Changing a minibinder against acyl-coenzyme A thioesterase 13

The target is acyl-coenzyme A thioesterase 13 from Anthoathecata.

Target sequence: MSQLLPIMKQFLKKFTSVNNFDRLAAPVELIAVNLDGKLKFQWTVDETQVNSYGTLHGGYTSFLADYTTSIALAAINNKNAGVSVDLSVTYLNPAKVGEIVFIETECKKLGKRLAFLEFQLKNSDGKLLATAKHTKFIGNETNLKD

Starting binder sequence: GNEELKKFKKKIEKMEEKVPDILKAVKNVKIGEEIKINTPFGDLTIKFDEDISLKNEGLGIDHSFKTREEALDGVRKLKRIQKFVKYIIKELMN

Backbone model:
């Protein structure tokens, strides 16, 4: 983990430096890679990530649920992050500019055609801010041919 | 590419060669027993008390598993993560 972490961080920094939608994840830093395939990220909420009420935008949270669970899947599925089938996000508590927040991802099941991923967003006190479930198709594209 | 990346890739490749030994140790470790496997990242310690624990400072491994099958799955995930890291190194060198 400690020697793996710098390499993965460098890759994600390069990955989010490209001018596409994933660049929005650039502020989010990978801080742990666990043996069980769980990833942990953190960042400080900034002004570009909040809604008109000054709290963390649910759309940004939803994007990060998609992004971080896709990275977690790619890490254990031969770089194949698949295609999203369903993403369900539950928003529980707000976060404000300047707050440090943490993401934890888990691949609950890695099947042959489907992967089931979970996402949790917490503040520094461990309070749950949001949860997500992400189902991804990772099989052959035979269904697309039907 | 970066010489540090090449050196790290070689360490990962040597670590991959140890995976069969680690799997065998997890399959065979007995309650109260500790098995150490020498790796390029230092010793990997497998210990069976109430849970099966795997520990290696160089890779940042410090994890306990409730069952032997869960521990085996953890080692298989480590193998997959190592494969992904090799891919990442290749991309970073290009």
């Amino acid at each position: 983990m400690s020697q793996l972490l710098p390499i993965m961080k460098q890759f994600l920094k390069k990955f989010t430096s490209v001018n596409n939608f994933d660049r929005l994840a650039a502020p989010v830093e990978l801080i742990a890679v666990n043996l069980d395939g769980k990833l942990k990220f953190q960042w400080t909420v900034d002004e570009t990530q909040v809604n008109s009420y000054g709290t963390l935008h649910g759309g940004y949270t939803s994007f990060l649920a998609d992004y971080t669970t896709s990275i977690a899947l790619a890490a254990i599925n031969n770089k194949n992050a698949g295609v999203s089938v369903d993403l369900s996000v539950t928003y529980l508590n707000p976060a404000k500019v300047g707050e440090i927040v943490f993401i934890e991802t888990e691949c609950k099941k890695l099947g042959k055609r489907l992967a089931f991923l979970e996402f949790q967003l917490k503040n520094s006190d461990g309070k749950l801010l949001a949860t997500a479930k992400h189902t991804k198709f990772i099989g052959n594209e035979t269904n697309l041919k039907d | 590419g970066n010489e540090e990346l090449k050196k790290f890739k070689k360490k990962i490749e040597k670590m991959e060669e140890k995976v069969p030994d680690i799997l065998k140790a997890v399959k065979n470790v007995k309650i109260g027993e500790e098995i150490k496997i020498n790796t390029p990242f230092g010793d990997l310690t497998i210990k069976f008390d109430e849970d099966i624990s795997l520990k290696n400072e160089g890779l940042g491994i410090d994890h306990s598993f409730k069952t032997r099958e869960e521990a085996l799955d953890g080692v298989r995930k480590l193998k997959r993560i190592q494969k992904f890291v090799k891919y990442i190194i290749k991309e970073l060198m290009n």

Every structure and every shift in binding here comes from computation, not measurement.

Q: The binder's strand residue H63 touches target D36, and its helical Y87 touches target K79. Is H63E+Y87R predicted to bind more firmly than the incumbent, the best design so far?

A: No, less firmly. E63 hydrogen-bonds to the backbone of target L35 but brings its negative charge near D36, while R87 only grazes target A74, N77 and N78. Charge repulsion or the lost ring at 87 could be responsible.

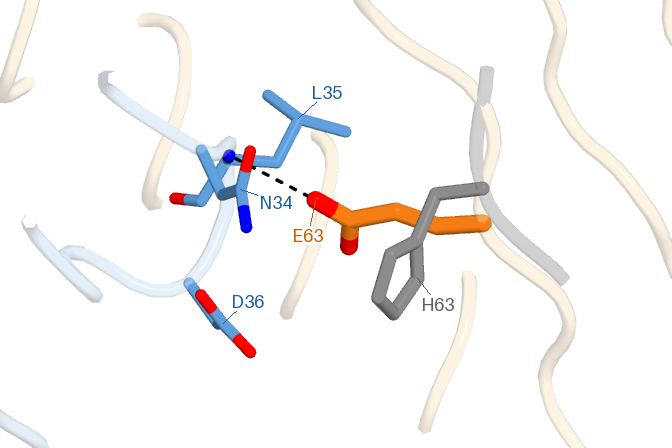
H63E beside target N34, L35 and D36, with the old side chain gray, the new one orange and target residues blue. Here and below, any dashes link polar atoms that lie close in one sampled model; the description keeps to bonds found in a majority of the models.

Q: In the binder's second helix, G74 brushes target L35, and F84 nestles against M8, A74, A75 and K79. True or false: G74R+F84L is predicted to outperform the incumbent.

A: False, it underperforms badly, with no reliable placement on the target. Arginine may crowd L35, or leucine may underfill the ring's space.

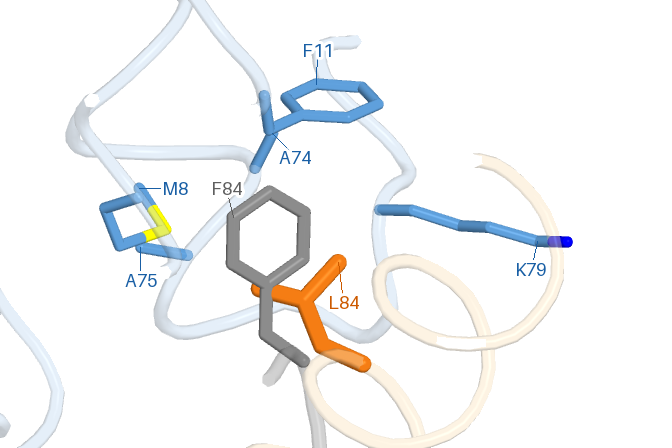
F84L with target M8, F11, A74, A75 and K79.

Q: F8, in the binder's first helix, lies against target Q3, L4 and I7. Does F8L improve predicted binding?

A: No, it declines. L8 reaches only I7, suggesting that the larger ring is needed to span this end of the target helix.

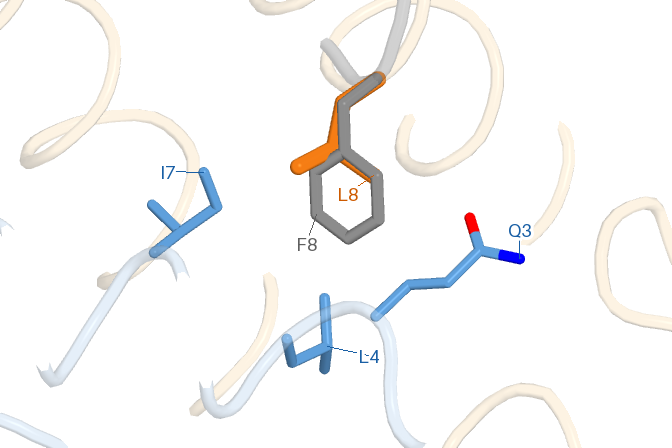
F8L with target Q3, L4 and I7.

Q: Binder K11 hydrogen-bonds to target Q3, and F84 occupies the patch around target M8 and A74. Should K11R+F84E hold the target more firmly?

A: No, far less firmly in the prediction, which finds no convincing complex. Burying a charge in that greasy patch is probably costly, though K11R may contribute.

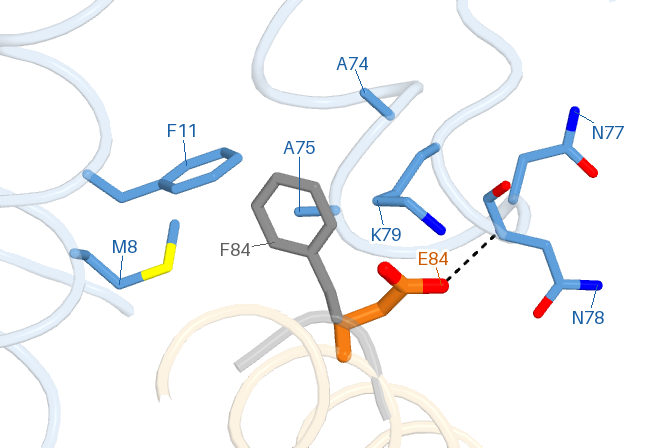
F84E with target M8, F11, A74, A75, N77, N78 and K79.

Q: True or false: F84Q, replacing only the ring that meets target M8, A74, A75 and K79, is predicted to beat the incumbent.

A: False, it falls far behind and has no dependable binding position. Changing F84 alone is enough, apparently because a flexible polar chain cannot replace its broad nonpolar face.

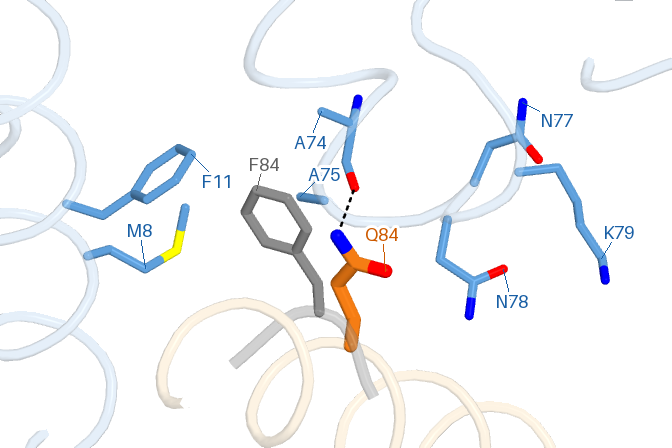
F84Q with target M8, F11, A74, A75, N77, N78 and K79.

Q: L78, in the binder's second helix, leans on target L35. Is computed binding better with L78A?

A: No, it is worse. A78 still touches L35 and some nonpolar contacts appear nearby, but binder K11 and G58 lose their hydrogen bonds to target Q3. The smaller side chain may let the binder shift.

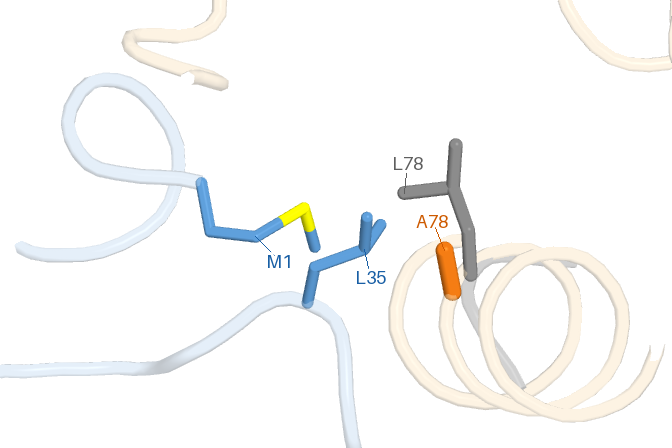
L78A with target M1 and L35.

Q: Binder loop residue E57 has no lasting target contact, while L92, late in the second helix, meets target Q10 and K14. Is E57H+L92Y expected to grip more firmly?

A: No, far less firmly, and its placement becomes uncertain. Tyrosine may be too bulky here, but the contacts cannot separate the two changes.

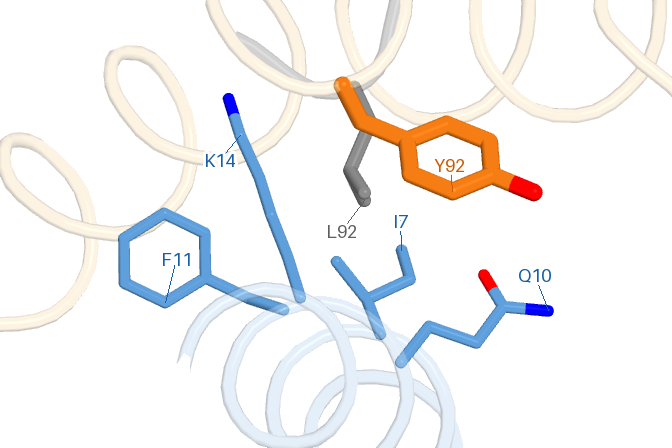
L92Y with target I7, Q10, F11 and K14.

Q: True or false: F84V, putting a small nonpolar group where the ring meets target M8, A74, A75 and K79, is predicted to outperform the incumbent.

A: False, it underperforms by a wide margin. V84 touches target A75 and N78 but misses M8, which binder I88 also loses. Being nonpolar seems insufficient without the ring's size and shape.

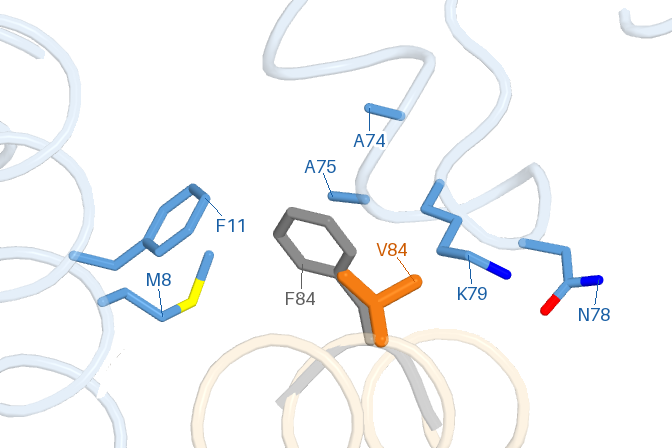
F84V with target M8, F11, A74, A75, N78 and K79.

Q: Does L78V, at the binder leucine resting on target L35, improve modelled binding?

A: No, it drops sharply. V78 still touches L35, and binder H63 trades target D36 for L35. The contacts do not explain why valine fares worse than alanine; its branching close to the backbone may suit the helix poorly.

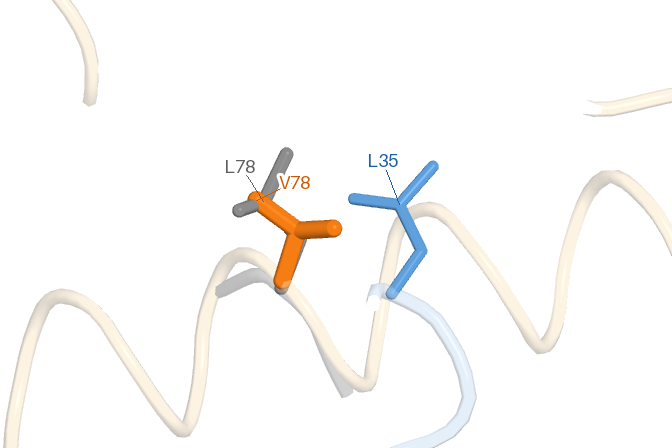
L78V with target L35.

Q: Binder strand residue F65 touches target L35, and F84 covers the patch around target M8. Is F65M+F84L predicted to bind more firmly?

A: No, much less firmly, with no trustworthy arrangement of the complex. Both designs containing F84L suffer, which casts suspicion on it, although neither isolates it.

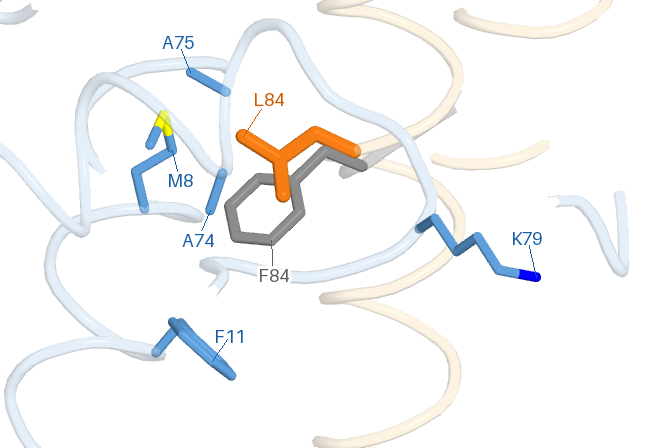
F84L with target M8, F11, A74, A75 and K79.

Q: In the binder's second helix, K77 touches target D36 and hydrogen-bonds to its backbone, while Y87 meets K79. True or false: K77H+Y87W is predicted to outperform the incumbent.

A: True, and it becomes the incumbent. H77 hydrogen-bonds to the backbone of target L35 and touches G37. W87 keeps K79 and adds F11, L144 and K145. Tryptophan's wider ring plausibly helps, but either change could supply the gain.

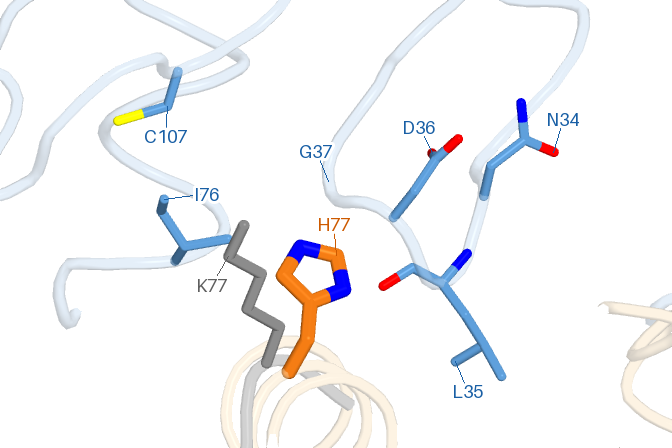
K77H with target N34, L35, D36, G37, I76 and C107.

Q: Binder loop residue L59 touches target L4 and makes a backbone hydrogen bond with S2. F84 now reaches target L144 as well as its earlier partners. Does L59N+F84G improve predicted binding?

A: No, it declines steeply, and no clear binding mode emerges. Glycine removes the ring and can loosen a helix, while asparagine is probably a poor partner for L4.

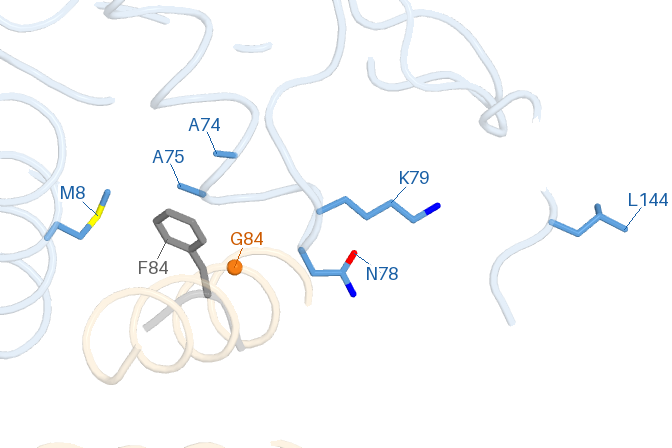
F84G with target M8, A74, A75, N78, K79 and L144.

Q: Binder H63 now rests against target L35 and D36. Is H63N expected to hold the target more firmly?

A: No, about as firmly, so the incumbent stays. N63 keeps L35 and hydrogen-bonds to target N34, while binder F65 loses L35. The gains and losses may cancel.

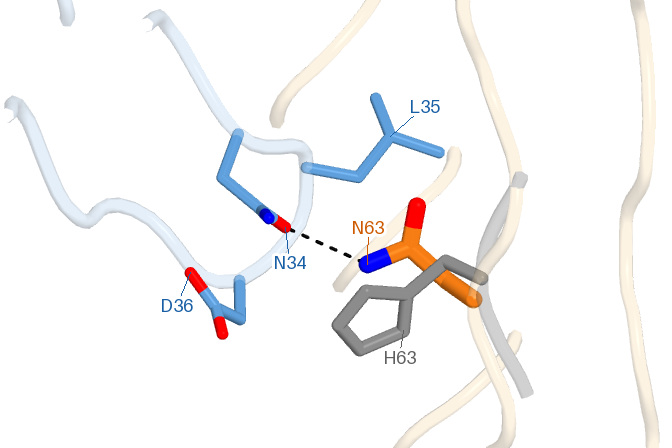
H63N with target N34, L35 and D36.

Q: The binder's helical R80 touches target I76, and W87 spans F11, K79, L144 and K145. True or false: R80E+W87Y is predicted to beat the incumbent.

A: False, it underperforms. E80 keeps I76 and makes a backbone hydrogen bond with target N78, but Y87 merely skims F11, and binder F84 loses K79. This fits a benefit from tryptophan, though the charge reversal could also matter.

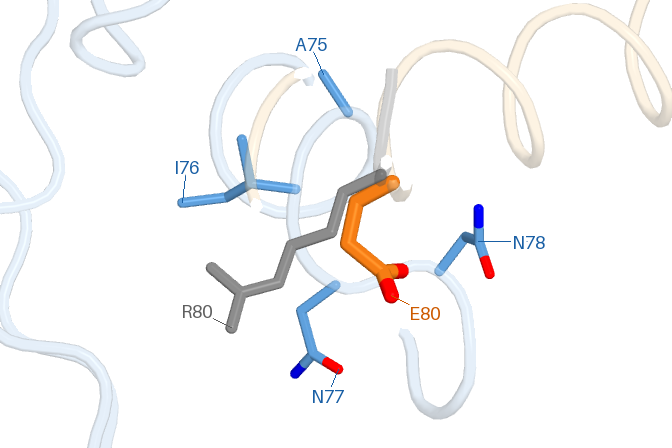
R80E with target A75, I76, N77 and N78.

Q: Binder H77 hydrogen-bonds to target L35's backbone and touches G37, while I88, along the same helix, meets target I7, M8 and F11. Does H77F+I88M improve computed binding?

A: Yes, and both changes carry forward. F77 gives up the hydrogen bond but spreads across target V33, N34, L35, G37 and I76. M88 keeps M8 and F11, and binder I89 picks up I7. Broader nonpolar coverage at 77 is a likely reason, though methionine's share is unknown.

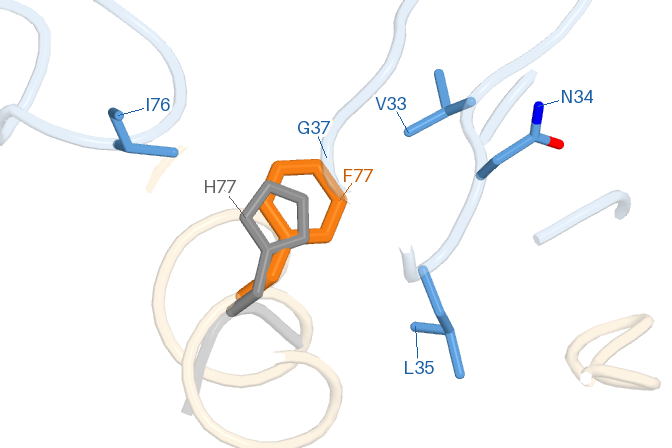
H77F with target V33, N34, L35, G37 and I76.

Q: Q82, in the binder's second helix, makes no consistent contact with the target. Is Q82L predicted to bind more firmly?

A: Yes, more firmly, making it the incumbent. L82 reaches target L4. Although binder I81 loses M8, pairing the leucines probably buries more nonpolar surface.

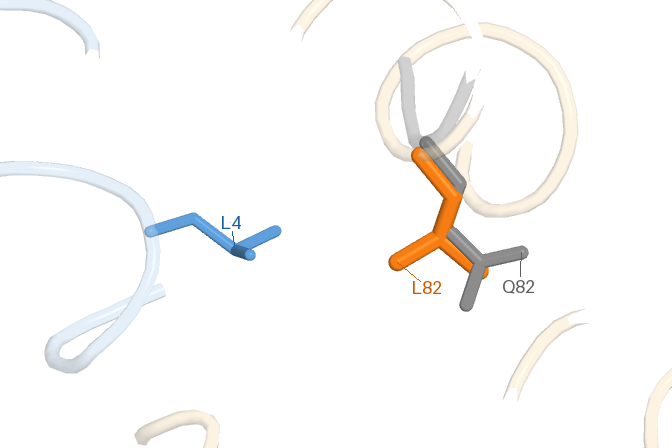
Q82L with target L4.

Q: Binder F77 covers target V33, N34, L35, G37 and I76. Farther along the helix, E91 touches target F11 and makes a backbone hydrogen bond with K14. True or false: F77M+E91Y is predicted to outperform the incumbent.

A: False, it underperforms. M77 loses V33 and N34, while Y91 keeps the old contacts and also lies against K14. Reduced coverage at 77 may be the cause, as may losing the negative charge near K14.

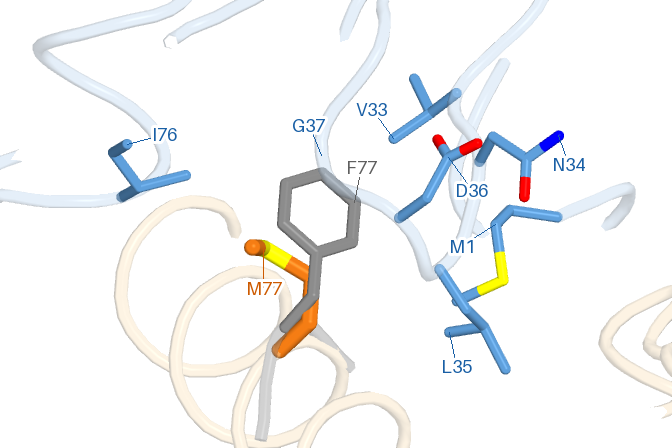
F77M with target M1, V33, N34, L35, D36, G37 and I76.

The best design overall carries K77F+Q82L+Y87W+I88M. Its interface is modelled confidently, and it is predicted to bind far better than the start.

Final binder sequence: GNEELKKFKKKIEKMEEKVPDILKAVKNVKIGEEIKINTPFGDLTIKFDEDISLKNEGLGIDHSFKTREEALDGVRFLKRILKFVKWMIKELMN

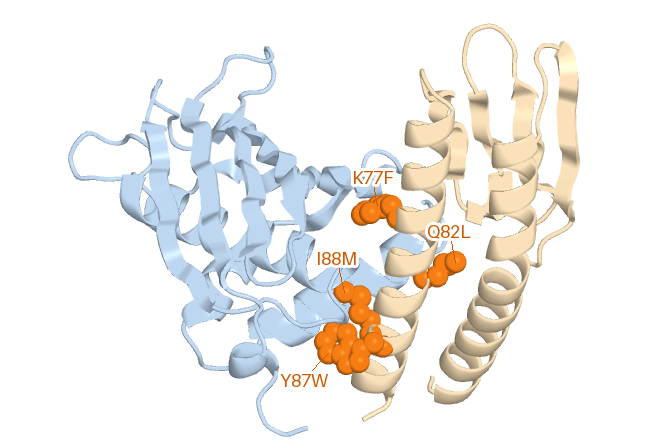
The whole final complex, with the target pale blue, the binder pale orange and side chains that differ from the start as orange spheres.

Q: What does this target want from a binder?

A: The predictions favor a broad nonpolar face on the binder's second helix. F84, against target M8, A74, A75 and K79, looks central: every design replacing it fares far worse. Large rings are also favored at binder 77, over target V33, L35 and I76, and at 87, beside target F11 and K79, although those gains come in paired changes. Methionine at 88 is accommodated against target M8 and F11.

Around target L4, the predictions favor leucine at binder 82 and phenylalanine at 8. Leucine is preferred at 78, while 63 accepts histidine or asparagine. They argue against smaller side chains at binder 8, 78 and 84, polar or charged ones at 84 and, more tentatively, a negative charge beside target D36 or a bulky ring at binder 92.